Client: The target is the FAD assembly factor SdhE from Candidatus Pelagibacteraceae.
Target sequence: MDSNRQNLINKIKYRAQYRGTKEMDLFVYKFVNEIVENLNLEELEDLNKLINLGDEELIKISESKDNQNLSKVIIKLREFKEKY
Starting antibody, HC then LC, each chain numbered sequentially from its first residue: VH: QVQLVQSGAEVKKPGSSVKVSCKASGGSINNFQVSWVRQAPGQGLEWMGWIAAKFDITNYAQKFQGRVIITADESSNTAYMELNSLKSEDTAVYYCAKMDPVTVTDEFPSPDDAFDIWGQGTMVTVSS VL: DIVLTQTPLSLPVSLGDQASISCRSSQSLVDSNGNNYLHWYLQKPGQSPKLLIYKASNRASGVPDRFSGSGSGTDFTLKISRVEAEDLGVYFCSQGYKRAPYTFGAGTKLELK

In silico complex, binder last:
């Protein structure tokens, strides 16, 4: 069992609940729970940076049509937003 | 039952720093968040920031960003708040307060995102 | 930041009176699950604040049933059915909906006429 990876997962789940408004944190927490177990360590670090952004910036990214410099977690965020 | 006991009153000069301690008993600081809230004389309450000691996650009010540092020492079960570059308007009572982790799907009401246990307060006076 | 506006700022009473304190939020504090993240604290003279009501209407442990909270969304009320001497002090509402920063109302001083 990779305790370092699991510790990062636990930290990401915790942070997702304590970053913005209750409603936005509900959205982010559901998103994180859907994808976190399928991410490698590098992708988990990307996710951690993504969820550290403020609500306004996250909403902009989730709704953006700009296809330049997309990370895997940003792609998954847009897909999650579409079906949410 | 968790209790929070703070360090004693301090008198400071402008431009200096203060570091207030908040020692928990009756529970580990890894199990809850510690917030810092201040109250200027005769005024209301102003949230400064919190720490989740288990993950070393901090969050600061923008007004204090760059001047406040919140830390925790798990071995002594103590949280700390350091406020730098003190000004006379920083004269206040500084409280630490406990907040339990939120449960996203909990159907039972709980006091998450409320400050359910408070320290006794630490008077910090900044004067020339 | 979410601004909480309390009225009145000073509430003179006689012991045994009913008291009512209002808190209005600049933004809705209710989530899609129906929880209202509005809390009430009492700060007695010379003491730290103490949680009275959480999530609009739930009494904290040890709080007498003469305290009740109501409201939803942006408008909230704290009521004391019969004021006792130990109820005197400053009442604060606070919001836990937007976490950075958590914010407080300016306070309502409950005091004897």
């Amino acid at each position: 069992m990779d305790s370092n990876r699991q510790n990062l997962i636990n930290k990401i789940k915790y942070r997702a609940q304590y970053r913005g408004t209750k409603e936005m944190d509900l959205f982010v927490y559901k998103f994180v729970n859907e994808i976190v177990e399928n991410l490698n360590l590098e992708e988990l670090e990307d996710l951690n940076k993504l969820i550290n952004l403020g609500d306004e910036e996250l909403i902009k990214i989730s709704e953006s049509k700009d296809n330049q410099n997309l990370s895997k977690v940003i792609i998954k965020l847009r897909e999650f937003k579409e079906k949410y | 039952q968790v209790q929070l006991v703070q360090s004693g009153a301090e008198v400071k000069k402008p431009g200096s720093s203060v570091k207030v301690s908040c020692k928990a008993s009756g529970g580990s600081i890894n199990n809850f968040q510690v917030s810092w809230v201040r109250q200027a004389p005769g005024q209301g309450l102003e949230w400064m920031g919190w720490i989740a000691a288990k993950f070393d996650i901090t969050n600061y009010a923008q007004k204090f960003q760059g001047r406040v540092i919140i830390t925790a020492d798990e071995s002594s079960n103590t949280a700390y708040m350091e406020l730098n570059s003190l000004k006379s308007e920083d004269t206040a009572v500084y409280y630490c307060a406990k907040m339990d982790p939120v449960t996203v799907t909990d159907e039972f009401p709980s006091p998450d995102d409320a400050f359910d246990i408070w320290g006794q307060g630490t008077m910090v006076t900044v004067s020339s | 930041d979410i601004v909480l506006t309390q009225t009145p700022l000073s509430l003179p009473v006689s012991l045994g009176d009913q008291a009512s304190i209002s808190c209005r939020s600049s933004q809705s504090l209710v989530d899609s699950n129906g929880n209202n993240y509005l809390h009430w604290y009492l700060q007695k003279p010379g003491q730290s604040p103490k949680l009275l009501i959480y999530k609009a209407s739930n009494r904290a442990s040890g709080v007498p049933d003469r305290f009740s909270g109501s409201g939803s969304g942006t408008d909230f009320t704290l009521k004391i059915s019969r004021v006792e001497a130990e109820d005197l002090g400053v009442y604060f509402c606070s919001q836990g909906y937007k976490r950075a920063p958590y914010t407080f109302g300016a306070g309502t001083k409950l005091e004897l006429k």
Everything said here about structure and binding comes from computed predictions, and no experiment stands behind it. The first candidate makes two changes in the CDR3 loops: D to W at position 113 of HC and R to Q at position 99 of LC. Is it predicted to be a worse binder than the baseline, which for now is the starting antibody?

Consultant: Yes, it is predicted to bind far worse. In the baseline, HC D113 forms a salt bridge with the target's K22. LC R99 pairs with the target's D25, bonds to the backbone of Q17 and packs on Y18 and K22. No reliable placement is predicted for W113 or Q99, so their contacts can't be read. Both changes remove a charge that had an opposite partner, which may be the cause, but the two can't be separated here.

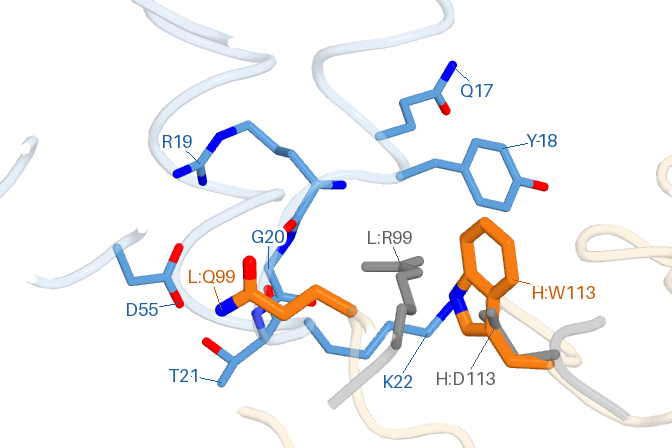
LC R99Q and HC D113W laid onto the earlier design's pose, near target residues Q17, Y18 and K22; old side chains are gray, new ones orange and the target blue. In every panel, a dashed line is a polar contact in that particular model; only those that persist from model to model count as bonds in the text.

Client: The next candidate has one change, K to D at position 98 in CDR3 of LC. How is the interaction with the target predicted to alter?

Consultant: It is predicted to be greatly enhanced, and D98 joins the baseline. K98 packs on the target's T21, and D98 does the same, so the direct contact hardly differs. Elsewhere, the backbones of HC D106 and E107 gain H-bonds to the target's Y29, and HC F108 packs on L26. A plausible reason is charge: this face of the target is rich in lysine and arginine, which suits an acid better than another lysine.

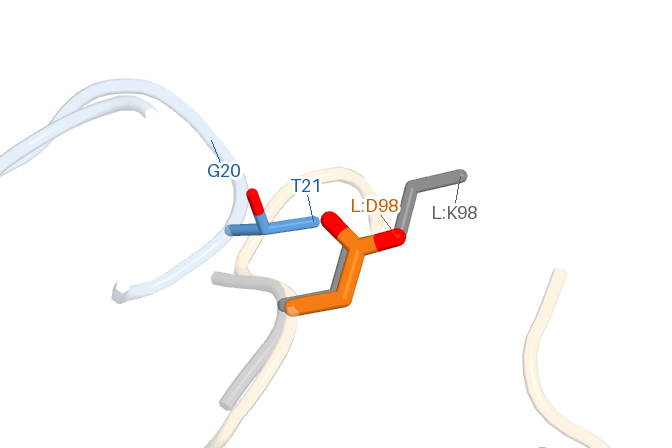
LC K98D beside target residues G20 and T21.

Client: Now two changes in CDR3 of HC: F to Y at position 108 and S to D at position 110. Is this candidate predicted to retain less affinity than the baseline?

Consultant: No, it is predicted to hold more, and both changes are carried forward. F108 packs on the target's D25, L26 and Y29; Y108 keeps L26 and Y29 and trades D25 for Q17. S110 has no steady contact, and D110 only comes near K22. Tyrosine stays aromatic while adding a polar group, which may suit this mixed surface. Which change matters more is unknown.

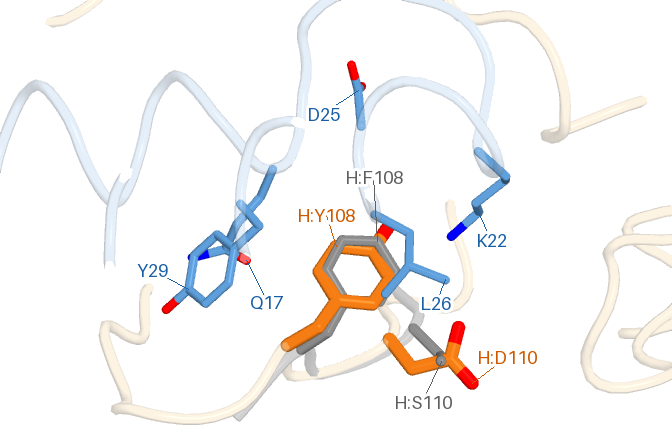
HC F108Y and S110D near target residues Q17, K22, L26 and Y29.

Client: Three changes next: P to W at position 111 of HC, and G to A at position 96 and R to D at position 99 of LC, all in CDR3. Is it predicted to be a worse binder than the baseline?

Consultant: Yes, far worse by prediction, and the antibody settles in a different pose. HC P111 packs on the target's Y18 and its backbone bonds to K22; W111 packs on R15 instead. LC G96 lies near K22, while A96 has no steady contact. LC R99 gives up D25, Q17, Y18, G20 and K22, and D99 pairs with R15 and packs on K11 and Y14. Reversing the charge at 99 rules out the old pairing with D25, a likely factor, though three changes are mixed here.

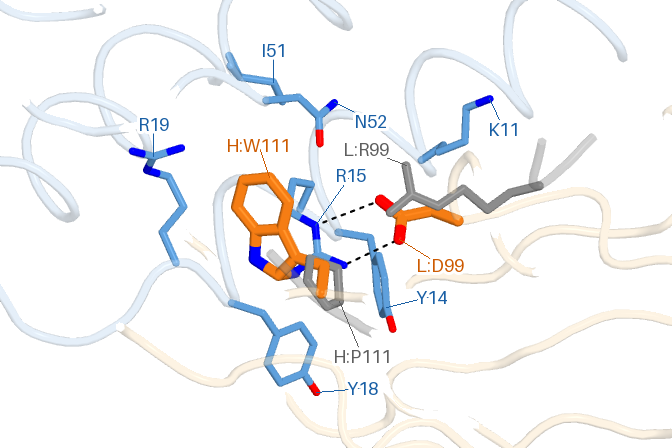
LC R99D and HC P111W in the new pose, with the old binder laid onto it, near target residues K11, Y14, R15 and Y18.

Client: This one changes HC twice: Q to Y at position 33 in CDR1 and P to S at position 109 in CDR3. What is predicted to happen to the interaction?

Consultant: It is predicted to be strongly diminished. In the baseline, Q33 bonds to the target's Y14 and packs on Y14 and Y18, while P109 packs on Q17 and Y29. The model can't place the new side chains with any certainty. Tyrosine is bulkier than glutamine and may crowd the two target tyrosines, but P109S could equally be responsible.

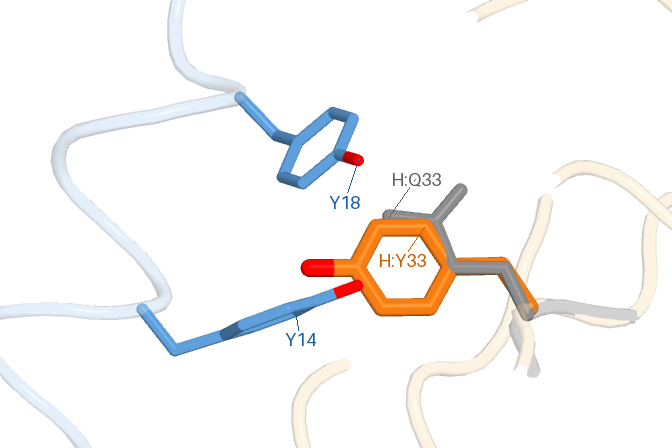
HC Q33Y laid onto the earlier design's pose, near target residues Y14 and Y18.

Client: Two acids in CDR3 of HC change next: D to S at position 100 and D to E at position 112. Is the candidate predicted to retain less affinity than the baseline?

Consultant: Yes, it is expected to retain less. D100 has an H-bond to the target's Y18, and S100 makes no steady contact. D112 sits at the edge of K22's reach, and E112 loses even that. Nearby, HC V102 lets go of Y14, T103 of Q17 and V104 of K13. HC D113 now packs on K22 and LC R99 bonds to R19's backbone, apparently too little to compensate. Serine is smaller and uncharged, which may explain the lost bond to Y18, but the share of each change is open.

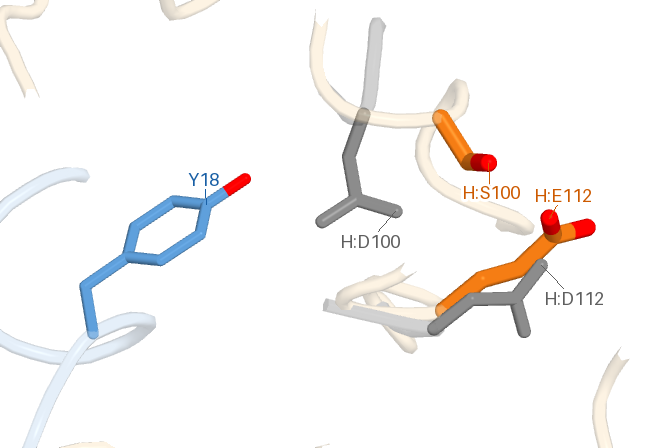
HC D100S and D112E near target residue Y18.

Client: A single change now, Y to D at position 37 in CDR1 of LC. Is it predicted to be a worse binder than the baseline?

Consultant: No, it is predicted to bind about the same, so the baseline stays as it is. Y37 packs on the target's K22; D37 still packs there and adds a salt bridge, as does its neighbor LC D31. Against that, HC Q33 and I57 lose packing on Y14, and the backbone of LC S32 loses its bond to E23. The gain in charge pairing may simply be offset by those losses.

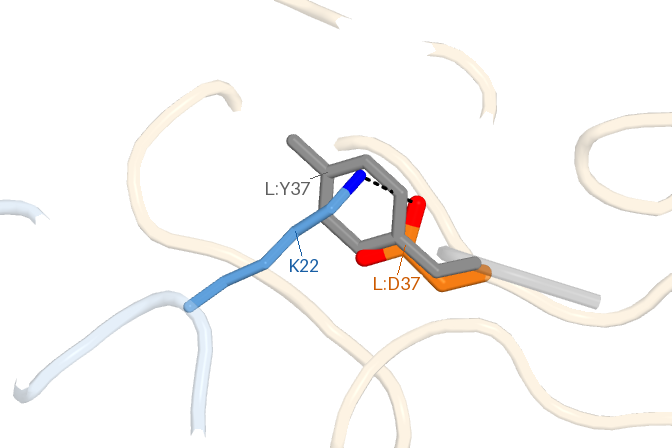
LC Y37D beside target residue K22.

Client: Another single change: G to F at position 96 in CDR3 of LC. How is the interaction predicted to alter?

Consultant: It is predicted to be left essentially unaltered, and the change is not adopted. G96 has no side chain to offer and only comes close to the target's K22, whereas F96 packs on it. An aromatic ring against a lysine that already has several partners may add little.

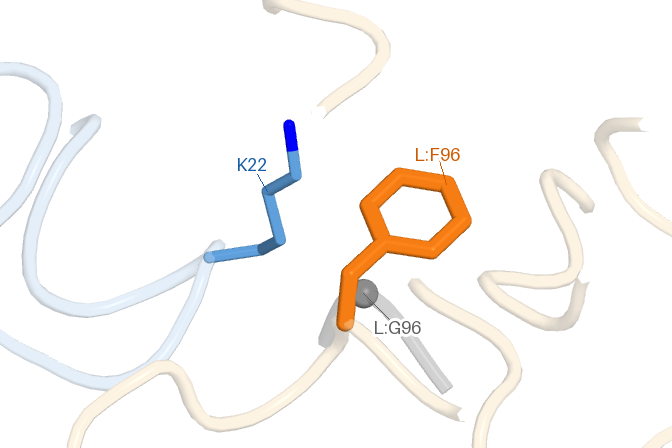
LC G96F beside target residue K22.

Client: Now Y to D at position 37 of LC returns, together with S to P at position 32 of LC, also in CDR1, and P to G at position 111 in CDR3 of HC. Is this candidate predicted to retain less affinity than the baseline?

Consultant: No, it is predicted to hold more, and all three changes enter the baseline. LC S32 gives up its H-bonds to the target's E23, and P32 packs on K22, E23 and L26 instead. LC D37 and D31 both pair with K22. HC G111 loses the packing on Y18 but keeps the backbone bond to K22. Since Y37D alone is predicted neutral, the gain probably needs P32, G111 or the combination; proline's nonpolar ring may suit L26.

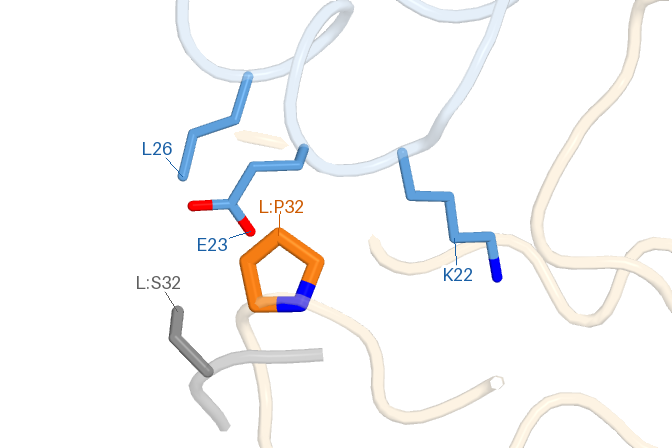
LC S32P, with the old binder laid onto the new pose, near target residues K22, E23 and L26.

Client: Three CDR3 changes follow: D to E at position 106 of HC, and R to Y at position 99 and Y to P at position 102 of LC. Is it predicted to be a worse binder than the baseline?

Consultant: Yes, far worse by prediction. HC D106 forms a salt bridge with the target's K13, LC R99 has its pairing with D25 and its bond to Q17, and LC Y102 lies just within reach of Y18. Where the replacements sit is too uncertain to describe. Tyrosine can't supply arginine's positive charge to D25, which may contribute, but nothing here separates the three.

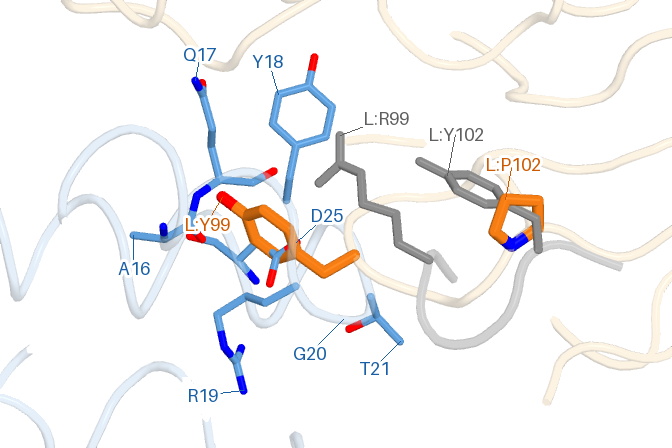
LC R99Y and Y102P laid onto the earlier design's pose, near target residues Q17, Y18 and D25.

Client: This candidate takes Y back to F at position 108 of HC, with P to A at position 109 of HC and R to G at position 99 of LC. What is predicted to happen to the interaction?

Consultant: It is predicted to be severely diminished. In the baseline, HC Y108 packs on the target's L26, HC P109 packs on Q17 and Y29, and LC R99 holds D25 and Q17. The predicted pose is too unsure to show what replaces them. Glycine has no side chain with which to hold D25, a likely part of the loss, but the result can't be pinned on one change.

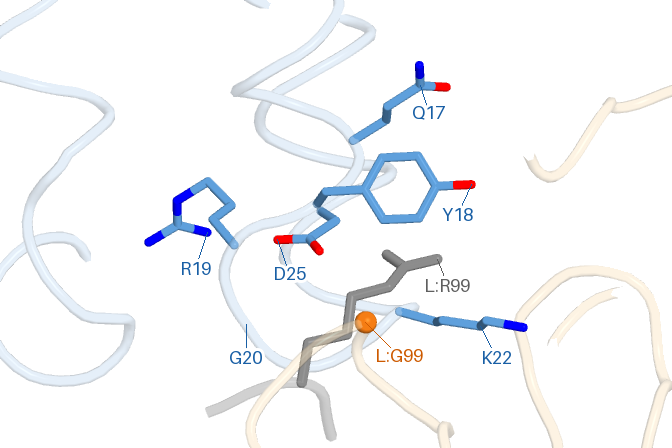
LC R99G laid onto the earlier design's pose, near target residues Q17, Y18, K22 and D25.

Client: One change: V to K at position 102 in CDR3 of HC. Is it predicted to retain less affinity than the baseline?

Consultant: Yes, it is predicted to retain far less, even though K102 gains contacts. V102 packs on the target's Y14. K102 leaves it for a salt bridge with D25, a bond to Q17's backbone and contacts with Y18. Meanwhile LC R99 loses its own bond to Q17's backbone and its packing on K22, turning to R19. The added lysine may be displacing R99 and putting more positive charge against a basic surface.

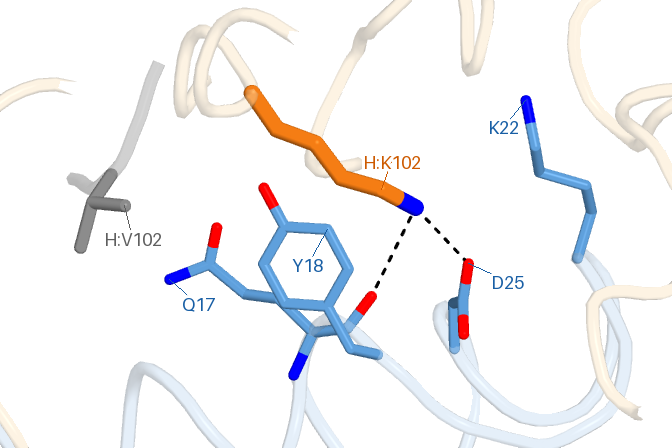
HC V102K, with the old binder laid onto the new pose, near target residues Q17, Y18, K22 and D25.

Client: Again one change: R to N at position 99 in CDR3 of LC. Is it predicted to be a worse binder than the baseline?

Consultant: Yes, far worse by prediction, and here R99 is tested alone. Its partners are the target's D25, Q17, Y18, G20 and K22. N99 has no dependable predicted position. Asparagine is polar but shorter and uncharged, so it can't form the salt bridge with D25, the likeliest reason for the drop.

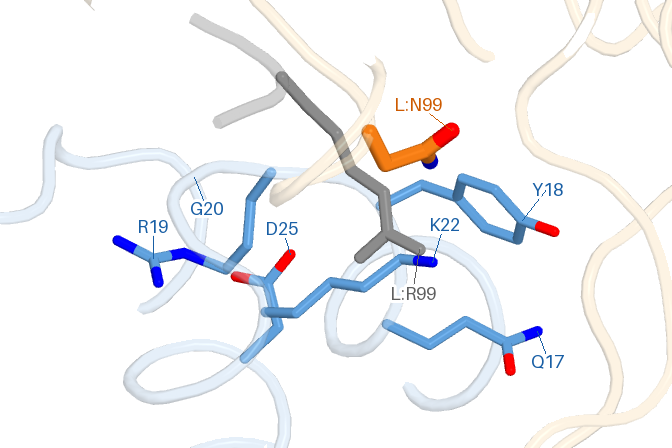
LC R99N laid onto the earlier design's pose, near target residues Q17, Y18, K22 and D25.

Client: Next, Y to L at position 102 in CDR3 of LC, alone. How is the interaction predicted to alter?

Consultant: It is predicted to be greatly diminished. Y102 only grazes the target's Y18, and L102 has no steady contact. The backbone bond from HC G111 to K22 also disappears. These small differences don't explain so large a drop.

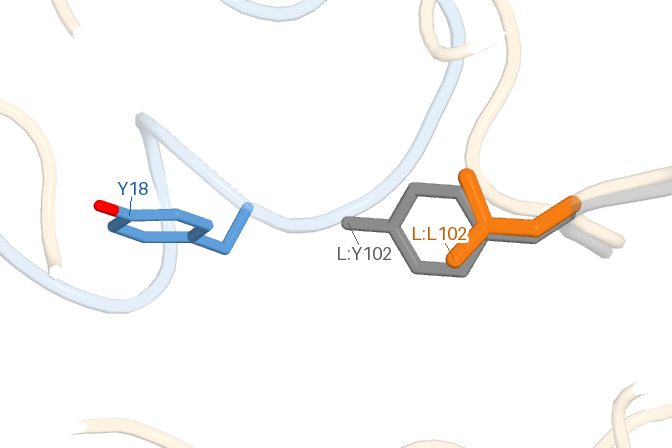
LC Y102L near target residue Y18.

Client: Two CDR3 changes: D to T at position 110 of HC and Y to R at position 97 of LC. Is the candidate predicted to retain less affinity than the baseline?

Consultant: Yes, it is expected to retain less. HC position 110 has no steady contact before or after. LC Y97 packs on the target's T21 and K22 and pairs with K22 backbone to backbone; R97 swaps all that for a salt bridge with E23. Placing a positive charge near K22 may be unfavorable, so Y97R is the likelier culprit, though this isn't proven.

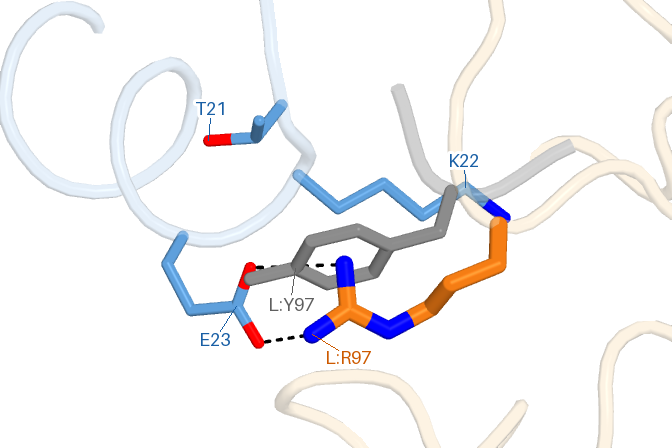
LC Y97R near target residues T21, K22 and E23.

Client: Three changes: F to L at position 55 in CDR2 of HC, E to L at position 107 in CDR3 of HC, and Y to K at position 97 in CDR3 of LC. Is it predicted to be a worse binder than the baseline?

Consultant: Yes, far worse by prediction. HC F55 packs on the target's N10 and Y14, HC E107 lies close to Y29, and LC Y97 holds T21 and K22. The new contacts can't be assigned with confidence. Leucine and lysine both lack the aromatic ring they replace, which may matter, but the three effects stay tangled.

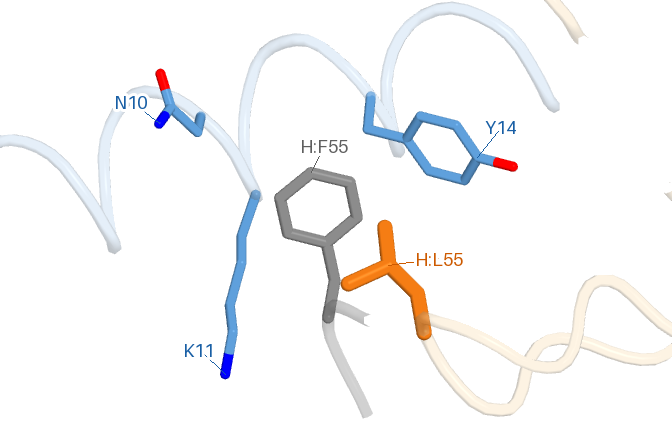
HC F55L near target residues N10, K11 and Y14.

Client: Which design is the overall best, and what does this target want from a binder?

Consultant: The best is the baseline as it now stands, predicted to bind far better than the starting antibody. It carries F108Y, S110D and P111G in HC, and S32P, Y37D and K98D in LC.
Final design, HC then LC: VH: QVQLVQSGAEVKKPGSSVKVSCKASGGSINNFQVSWVRQAPGQGLEWMGWIAAKFDITNYAQKFQGRVIITADESSNTAYMELNSLKSEDTAVYYCAKMDPVTVTDEYPDGDDAFDIWGQGTMVTVSS VL: DIVLTQTPLSLPVSLGDQASISCRSSQSLVDPNGNNDLHWYLQKPGQSPKLLIYKASNRASGVPDRFSGSGSGTDFTLKISRVEAEDLGVYFCSQGYDRAPYTFGAGTKLELK

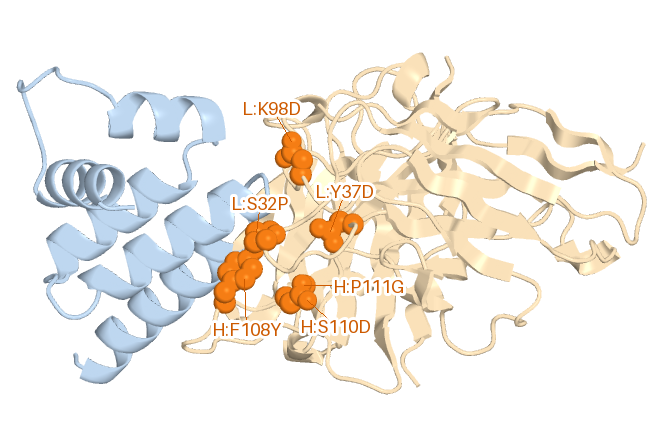
The whole final complex, with the target pale blue, the binder pale orange and the side chains that differ from the start shown as orange spheres.

Client: And the lessons to take from it?

Consultant: The predictions favor keeping arginine at LC 99, facing the target's D25 and Q17: every replacement tried there is predicted far worse, including asparagine alone. They favor acids near the target's lysines. D98 in LC is the clearest case, D37 is neutral by itself, and D106 and D113 in HC pair with K13 and K22. An acid is no cure-all, since aspartate at LC 99 appears in a failed combination.

At LC 97 an aromatic side chain looks preferable to a basic one, and tyrosine at LC 102 is worth keeping, though the contacts don't say why. HC 102 wants a small nonpolar residue against Y14, not lysine. Q33, F55, D100 and P109 in HC look worth preserving, with more doubt because their changes were tested only in combinations. The same doubt covers the gains from Y108, D110 and G111 in HC and P32 in LC. LC 96 tolerates phenylalanine without benefit. Above all, avoid adding positive charge beside K22, and don't judge a change by its new contacts alone: K102 gains several and is still predicted to bind far worse.